Designing an antibody against the 1.3S subunit of methylmalonyl-CoA carboxyltransferase

The target is the 1.3S subunit of a Bacteroidota methylmalonyl-CoA carboxyltransferase, or possibly one domain of it. The site consists mostly of loops, with a few adjoining strand residues. All structures and outcomes here come from computation, not from experiment.

Target sequence: MNGQTRSVEVADKKAGVKKIAHTKATADTHIGTPLQGMLSKVFVKPGDQVKKNTPLFTIEAMKMETTITAPKDFKIEKVVLAEGNLVEADDLVLETN

The starting binder is an antibody Fv: VH: QVQLVQSGAEVKKPGSSVKVSCKASGGNFSRHSYSWVRQAPGQGLEWMGWIYPIYEVVNYAQKFQGRVIITADESSNTAYMELNSLKSEDTAVYYCAKMLTPLDLDDPNEDVRALDIWGQGTMVTVSS VL: DIVLTQTPLSLPVSLGDQASISCRSSQSLLYNNGNTYLHWYLQKPGQSPKLLIYKVSNRFSGVPDRFSGSGSGTDFTLKISRVEAEDLGVYFCSQNYTNITITFGAGTKLELK

Predicted complex (target, then binder):
């Protein structure tokens, strides 16, 4: 169960008062994040063919890291958010075929 | 719309385990987060944990760490909550509930984080 | 864990009364995106809870305008301008500040005198 993780608390953010809203994951070809935090690593690039359970990216909050893995086989079409972005639940991170 | 139908009432002995099911219909099961919330007779609501099936991520309330296991079966659109080492104080109605996600909203950029659909509840009675 | 303290725990009313229920959070619920993730649920006798107010002041679909929510930071209020029989039950505030853990207040029972 590569997506299994420990409970995390929301980390205090940088000093920003308002954040730019990110596009949310709403389509079957979207991979979003289940958690809020920092998008700390992205392991894939456009054009990559990935199999189910391949690590895609990590979300870091409160010194805890959650790895999001592929729920099925697909091709990565676009990396929508880069490493270092603060994310909220359901923010769109990857587009796939 | 999504409906959540839970398994039937159970009577258990202290020290045993119970596994309650929550079958979702009419929606995108895997792309919603599902919480388990219990209510002892005459008492308030107590959140136990949630699962987000497509990402296979689960979080538990600290009180239930080590005793509760929340799982999901995408093939049957069913979430499960298993509570181990039952005690009389675990006698309660157990609810599953779905969180609003962008799939449910007219403005998909709105972030709500509220539980909009609740199952009918499952009474679990723990007695000798 | 974020603790929510509701007052009163029991609120006897007559039909037509204005009712006011307080929820206080042990920490600010204002998230860095400008949202405040404080919600209100109503549980009528014999029923599952239902979402009433989300993010402090937004009425969920089908909720009458006699219900209003207000507050900020740590202090929140639910008001009912004219209590009707269908409003009786237990009101819970709830927070989902982190989108990781959820907590509820202890509940306020709105009941006839």
């Amino acid at each position: 169960m590569n997506g299994q993780t420990r409970s995390v608390e929301v980390a205090d953010k940088k000093a920003g008062v308002k954040k730019i809203a990110h596009t949310k994951a709403t389509a079957d070809t979207h991979i979003g994040t289940p958690l809020q935090g920092m998008l700390s690593k992205v392991f894939v690039k456009p054009g990559d063919q990935v199999k189910k359970n391949t690590p895609l990216f990590t979300i870091e909050a409160m010194k805890m890291e959650t790895t999001i893995t592929a729920p099925k086989d697909f091709k990565i079409e676009k990396v929508v958010l880069a490493e270092g972005n603060l994310v909220e639940a359901d923010d769109l991170v990857l587009e796939t075929n | 719309q999504v409906q959540l139908v839970q398994s039937g009432a159970e009577v258990k002995k202290p020290g045993s385990s119970v596994k309650v099911s929550c079958k979702a219909s009419g929606g995108n099961f895997s792309r919603h987060s599902y919480s388990w919330v219990r209510q002892a007779p005459g008492q308030g609501l107590e959140w136990m944990g949630w699962i987000y099936p497509i990402y296979e991520v689960v979080n538990y309330a600290q009180k239930f760490q080590g005793r509760v296991i929340i799982t999901a079966d995408e093939s049957s659109n069913t979430a499960y909550m298993e509570l181990n080492s039952l005690k009389s104080e675990d006698t309660a109605v157990y609810y599953c509930a779905k969180m609003l996600t962008p799939l449910d909203l007219d403005d998909p950029n709105e972030d709500v984080r509220a539980l909009d659909i609740w199952g009918q509840g499952t009474m679990v009675t723990v007695s000798s | 864990d974020i603790v929510l303290t509701q007052t009163p725990l029991s609120l006897p009313v007559s039909l037509g009364d204005q009712a006011s229920i307080s929820c206080r959070s042990s920490q600010s619920l204002l998230y860095n995106n400008g949202n405040t993730y404080l919600h209100w649920y109503l549980q009528k006798p014999g029923q599952s809870p239902k979402l009433l107010i989300y993010k402090v002041s937004n009425r969920f679909s089908g909720v009458p305008d006699r219900f209003s929510g207000s507050g900020s930071g740590t202090d929140f209020t639910l008001k009912i301008s004219r209590v009707e029989a269908e409003d009786l039950g237990v009101y819970f505030c709830s927070q989902n500040y982190t989108n990781i853990t959820i907590t509820f207040g202890a509940g306020t029972k709105l009941e006839l005198k």

Residues are numbered sequentially along each chain, not by an antibody convention. Each candidate is made from the running best, initially this Fv, and compared with it.

Problem. Heavy-chain Tyr55, in CDR-H2, hydrogen-bonds to the backbone of target Gly32 and packs against Gly32, Thr33, Pro34 and Ile68. What does leucine in its place do?

Solution. The candidate is predicted to bind far more weakly, with no reliable pose. Leucine has neither the flat ring nor the hydroxyl, so it probably cannot reproduce that mix of packing and hydrogen bonding.

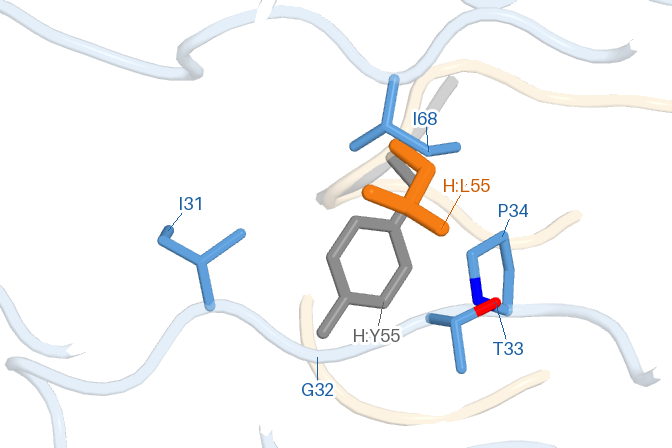
Leucine in place of heavy-chain Tyr55 near target Gly32, Pro34 and Ile68, with the old side chain gray, the new one orange and target residues blue. In every panel, a dashed line is a polar contact in that particular model; a bond that most other predictions lack is treated as absent in the text.

Problem. A candidate has proline in place of heavy-chain Val58, lysine in place of heavy-chain Pro102 and asparagine in place of light-chain Thr98. Val58 has no steady contact, Pro102 rests against target Lys24 and Asp90, and Thr98's backbone hydrogen-bonds to target Gln36. How does it fare?

Solution. It scores far below the running best and cannot be placed confidently. Moving the prolines may distort the backbone, but no single replacement can be blamed.

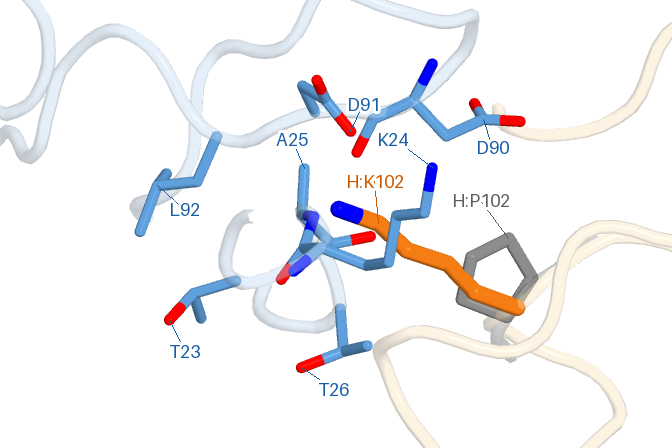
Lysine in place of heavy-chain Pro102, near target Lys24 and Asp90.

Problem. What about asparagine in place of light-chain Thr98 alone, at the CDR-L3 position whose backbone bonds to target Gln36?

Solution. This is a better predicted binder and becomes the running best. The backbone bond persists, so the contacts leave the gain unexplained. The previous loss probably involves the heavy-chain replacements.

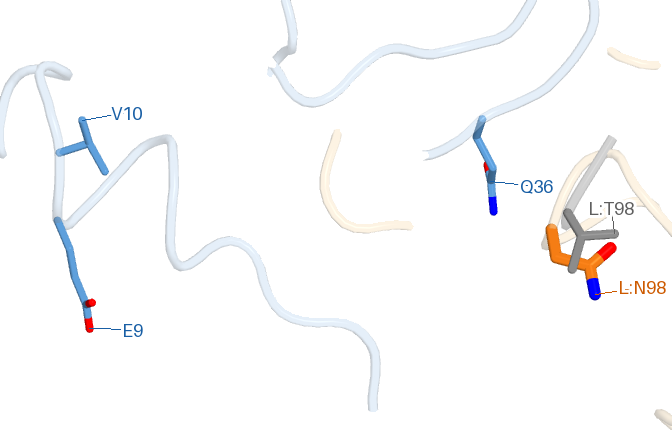
Asparagine in place of light-chain Thr98, near target Gln36.

Problem. Heavy-chain Tyr55 still bonds to target Gly32 and covers Pro34 and Ile68. How does valine do in its place?

Solution. The candidate is far inferior by the score and has no dependable pose. Valine is short and offers no side-chain hydrogen bond, likely leaving the patch poorly covered.

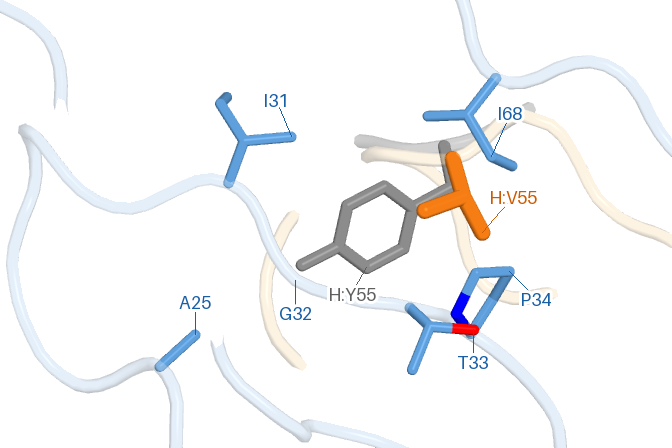
Valine in place of heavy-chain Tyr55, near target Gly32, Pro34 and Ile68.

Problem. Heavy-chain Ile54 packs against target Pro71, while light-chain Tyr97 now has no steady contact. What follows from leucine in place of Ile54 and threonine in place of Tyr97?

Solution. The pair is predicted to bind more tightly, and both are carried forward. Leu54 keeps the Pro71 contact, Thr97 grazes target Gln36, and heavy-chain Val57 gains target Leu35. The fit may be closer, though the credit cannot be divided.

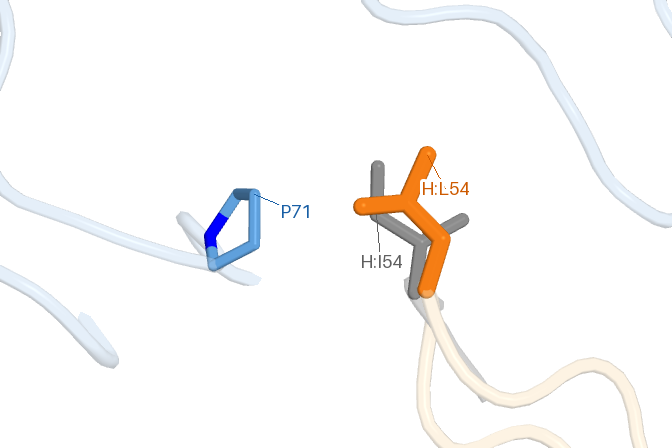
Leucine in place of heavy-chain Ile54, beside target Pro71.

Problem. The heavy chain takes arginine in place of Tyr55, glutamate in place of Pro108 and tyrosine in place of Arg113. Tyr55 holds the target's Gly32 patch, Pro108 brushes target Lys24 and Thr26, and Arg113 hydrogen-bonds to target Gln36 and forms a salt bridge with Glu88. What happens?

Solution. By the model, binding is far less likely, and no credible pose emerges. Losing the tyrosine ring, the salt bridge or both could explain it.

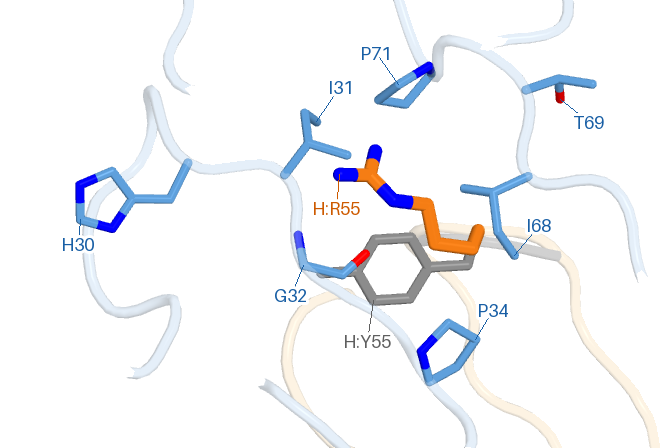
Arginine in place of heavy-chain Tyr55, near target Gly32, Pro34 and Ile68.

Problem. Heavy-chain Thr101, in CDR-H3, makes only glancing contact with target Asp90. What is the effect of valine in its place?

Solution. This candidate scores far below the running best, and its pose is uncertain. Valine has nearly threonine's shape but a methyl where the hydroxyl sits, which suggests that polarity matters beside the aspartate or within the loop.

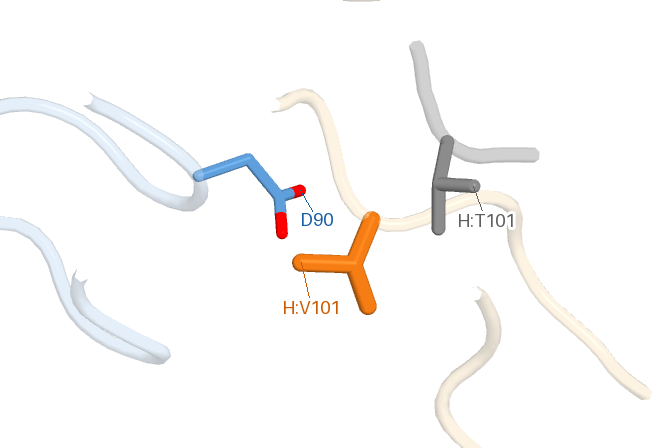
Valine in place of heavy-chain Thr101, near target Asp90.

Problem. Heavy-chain Ser33, in CDR-H1, has no steady target contact. How does lysine in its place compare?

Solution. It scores about level, so serine stays. Lys33 hydrogen-bonds to the backbone of target Pro34, but the cost of immobilizing and desolvating a long, charged side chain may cancel the benefit.

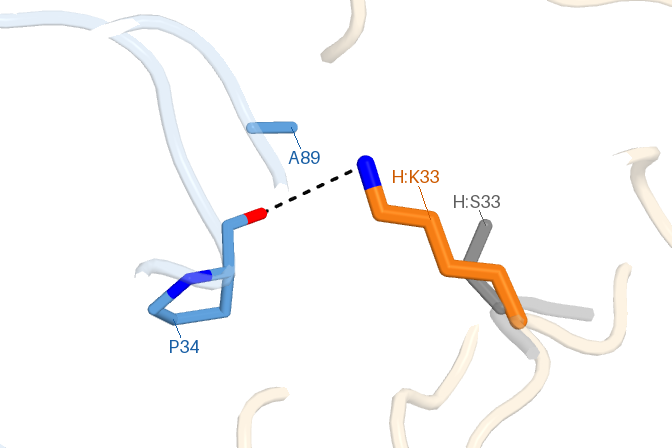
Lysine in place of heavy-chain Ser33, near target Pro34 and Ala89.

Problem. Consider proline in place of heavy-chain Asp106, aspartate in place of light-chain Asn96 and threonine in place of light-chain Asn99. The first two positions lack steady contacts, and Asn99 skims target Gln36 and Ala89. What results?

Solution. The candidate is superior by the score and becomes the running best. Thr99 packs against target Leu35 and Gln36 and bonds to Gln36's backbone, while Pro106 and Asp96 stay out of contact. Light-chain Thr97 and Asn33 gain hydrogen bonds to target Gln36 and Glu88 respectively, although heavy-chain Arg113 loses its salt bridge and light-chain Tyr31 its Gln36 bond. Thr99 is a plausible contributor but is not tested alone.

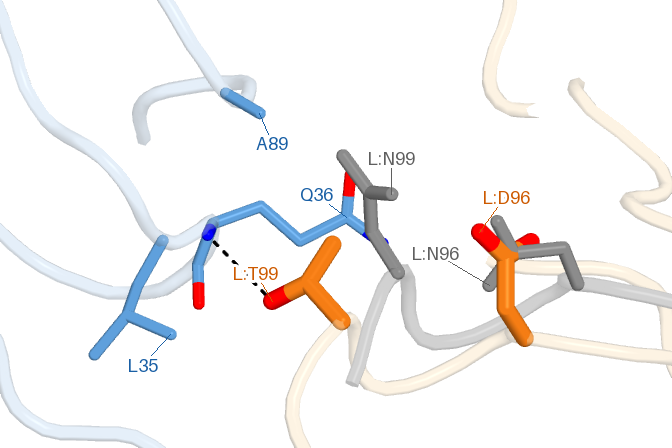
Threonine in place of light-chain Asn99 and aspartate in place of light-chain Asn96, with target Leu35, Gln36 and Ala89.

Problem. The heavy chain takes histidine in place of Tyr52, isoleucine in place of Leu54 and valine in place of Asn109. Tyr52 packs against target Pro34 and hydrogen-bonds to Asp90, Leu54 meets target Pro71, and Asn109 brushes the target from His22 to Lys24. How does this compare?

Solution. It is a much poorer predicted binder. His52 keeps Pro34 but loses the Asp90 bond, perhaps for lack of reach. Ile54 still meets Pro71, Val109 makes only faint contact, and light-chain Thr99 leaves target Leu35. The missing bond is one possible cause.

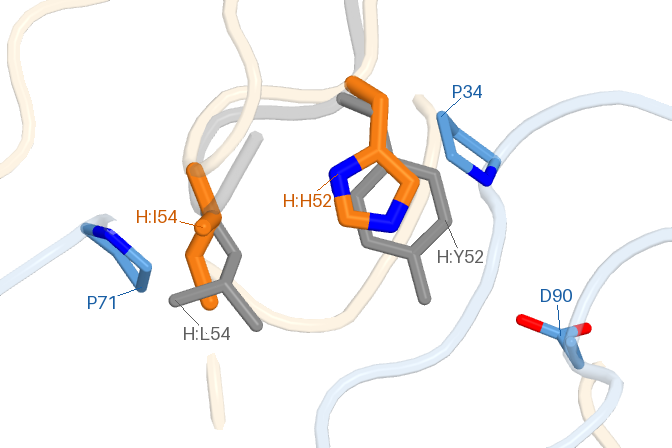
Histidine in place of heavy-chain Tyr52 and isoleucine in place of heavy-chain Leu54, with target Pro34, Pro71 and Asp90.

Problem. Heavy-chain Val57 touches target Pro34 and Thr66. Light-chain Tyr37 and Thr99 both pack against and bond to target Gln36, with Thr99 also on Leu35. What do leucine in place of Val57, glutamine in place of Tyr37 and leucine in place of Thr99 do together?

Solution. Predicted binding is far weaker. Leu57 adds Leu35, but Gln37 loses contact and Leu99 only packs against Gln36. Heavy-chain Arg113 and light-chain Thr97 also lose their Gln36 bonds, so the extra packing apparently cannot repay the broken polar network.

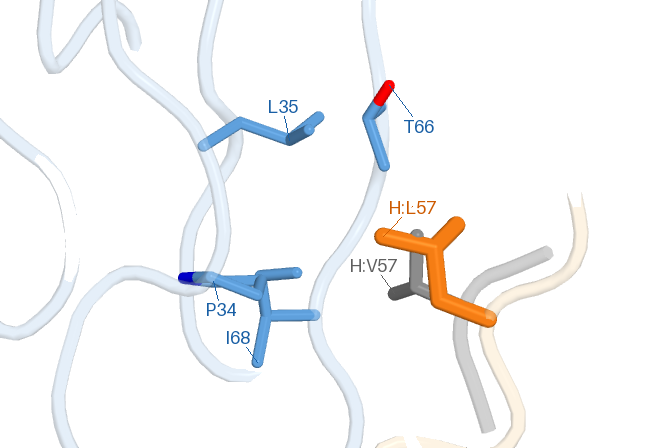
Leucine in place of heavy-chain Val57, near target Pro34, Leu35 and Thr66.

Problem. Heavy-chain Leu54 lies against target Pro71. What does valine in its place do?

Solution. The candidate scores below the running best. Val54 hardly reaches Pro71, and heavy-chain Tyr55 loses target Ile68, although light-chain Ile100 gains target Met64. This position seems to need a longer nonpolar side chain.

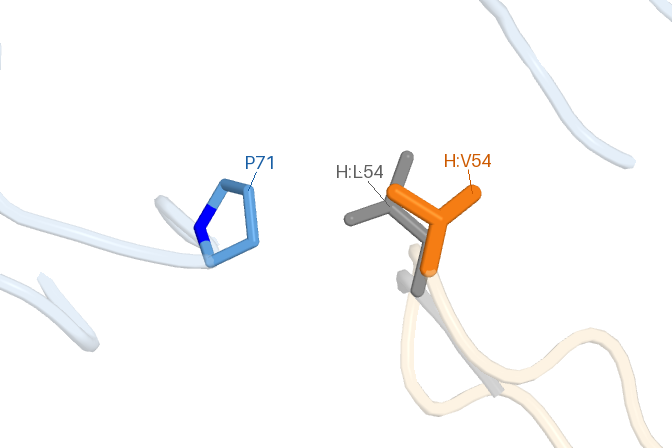
Valine in place of heavy-chain Leu54, near target Pro71.

Problem. Heavy-chain Tyr52 contacts target Pro34 and bonds to Asp90. How does phenylalanine fare in its place?

Solution. It is predicted to bind more weakly. The ring stays on Pro34 and heavy-chain Tyr55 picks up target Ile31, but the Asp90 bond disappears. Since only a hydroxyl is removed, that bond is the likely difference.

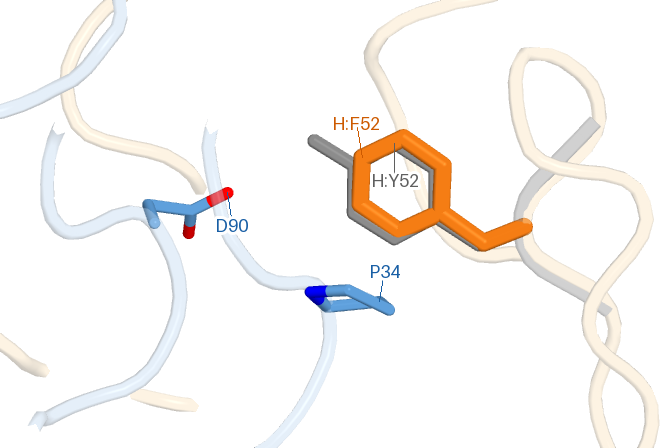
Phenylalanine in place of heavy-chain Tyr52, near target Pro34 and Asp90.

Problem. Heavy-chain Leu103 packs against target Thr26, and light-chain Tyr37 holds target Gln36. What comes of phenylalanine in place of Leu103 and serine in place of Tyr37?

Solution. The result is far inferior by the score. Phe103 adds target Lys24, but Ser37 loses Gln36, the binder shifts, and heavy-chain Arg31 loses its bond to the backbone of target Asp28. Serine is probably too short, though the bulkier Phe103 may share responsibility.

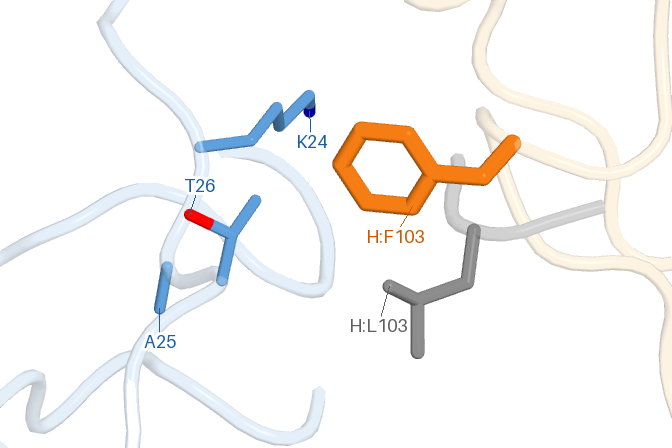
Phenylalanine in place of heavy-chain Leu103, near target Lys24, Ala25 and Thr26.

Problem. Heavy-chain Thr101 lightly touches target Asp90. What about serine in its place?

Solution. By the model, this candidate is more likely to bind, and it becomes the running best. The contact remains faint and does not explain the gain. Together with the valine result, it suggests that the hydroxyl is useful and the methyl slightly in the way.

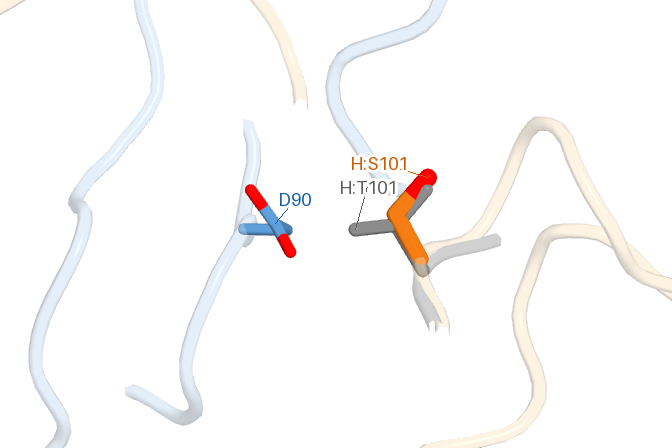
Serine in place of heavy-chain Thr101, near target Asp90.

Problem. A candidate has phenylalanine in place of heavy-chain Leu54, valine in place of heavy-chain Tyr55 and serine in place of light-chain Tyr31. The old residues contact target Pro71, the Gly32 patch and Gln36, respectively. What is the outcome?

Solution. It scores far below the running best. Phe54 adds target Ile31, but Val55 keeps only Pro34 and Ile68, and Ser31 merely grazes Gln36 and Glu88. The pose moves, and heavy-chain Tyr52 loses its Asp90 bond. A neighboring ring apparently cannot stand in for Tyr55, though Ser31 may also hurt.

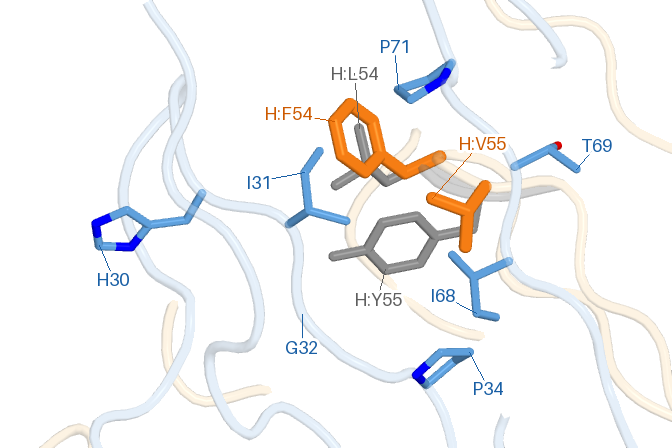
Valine in place of heavy-chain Tyr55 and phenylalanine in place of heavy-chain Leu54, with target Ile31, Gly32, Pro34, Ile68 and Pro71.

Problem. Heavy-chain Pro102 packs against target Lys24 and Asp90, heavy-chain Pro108 skims Lys24 and Thr26, and light-chain Gly34 brushes target Val17 and Lys18. What happens with valine in place of Pro102, isoleucine in place of Pro108 and serine in place of Gly34?

Solution. This is a poorer predicted binder. Val102 keeps both contacts, Ile108 has none that last, and Ser34 grazes target Lys19. Heavy-chain Arg113 loses its Gln36 bond and light-chain Asn33 its Glu88 bond, perhaps because replacing proline and glycine reshapes the loops.

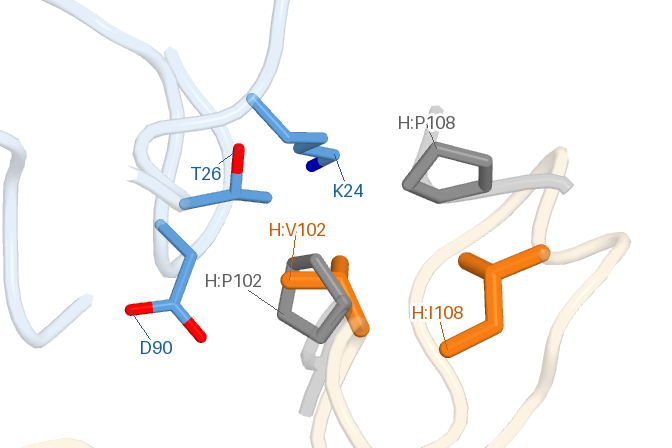
Valine in place of heavy-chain Pro102 and isoleucine in place of heavy-chain Pro108, with target Lys24, Thr26 and Asp90.

Problem. Take tryptophan in place of heavy-chain Tyr55, serine in place of light-chain Gly34 and leucine in place of light-chain Tyr37. The tyrosines pack against and bond to target Gly32 and Gln36 respectively, while Gly34 brushes Val17 and Lys18. How does the candidate do?

Solution. It is predicted to bind far more weakly, with no trustworthy pose. Tryptophan's shape may not suit the patch, and leucine's side chain cannot bond to Gln36, but these effects cannot be separated.

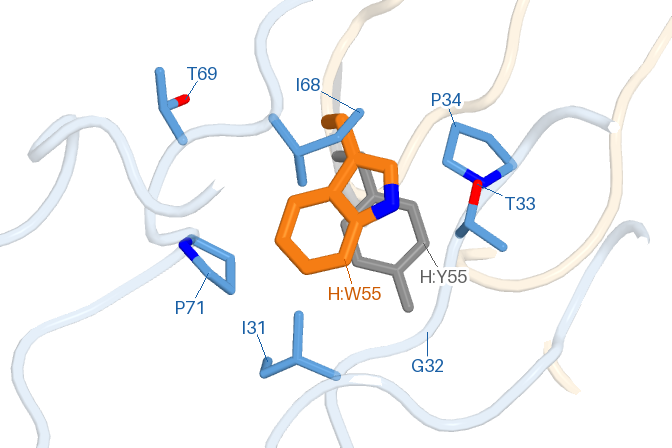
Tryptophan in place of heavy-chain Tyr55, near target Gly32, Pro34 and Ile68.

The best design overall carries heavy-chain Leu54, Ser101 and Pro106 with light-chain Asp96, Thr97, Asn98 and Thr99. It scores far above the start, and its interface is confidently predicted.

Its sequence is: VH: QVQLVQSGAEVKKPGSSVKVSCKASGGNFSRHSYSWVRQAPGQGLEWMGWIYPLYEVVNYAQKFQGRVIITADESSNTAYMELNSLKSEDTAVYYCAKMLSPLDLPDPNEDVRALDIWGQGTMVTVSS VL: DIVLTQTPLSLPVSLGDQASISCRSSQSLLYNNGNTYLHWYLQKPGQSPKLLIYKVSNRFSGVPDRFSGSGSGTDFTLKISRVEAEDLGVYFCSQDTNTITITFGAGTKLELK

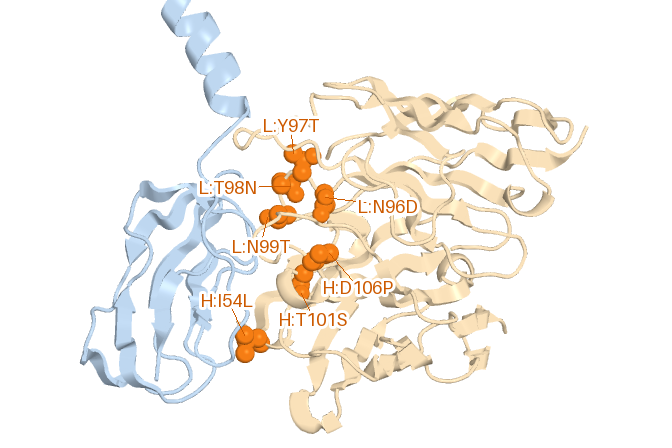
The final complex, with the target pale blue, the binder pale orange and side chains that differ from the start as orange spheres.

On the heavy chain, the predictions favor tyrosine at 55, covering target Pro34 and Ile68 while bonding to Gly32, and tyrosine at 52, bonding to target Asp90. They favor leucine over valine at 54 against target Pro71, and a small hydroxyl-bearing residue, preferably serine, at 101.

Around target Gln36, they favor a polar network from light-chain Tyr37, Thr99 and the Thr97 backbone, joined by heavy-chain Arg113, though this evidence comes from combined replacements. Asparagine is preferred to threonine at light-chain 98, which in the final model lies against target Met62.

The predictions argue against replacing the hydrogen-bonding tyrosines, putting valine at heavy-chain 101 or trading the Gln36 bonds for nonpolar bulk. Less firmly, they favor keeping heavy-chain Pro102 and Pro108.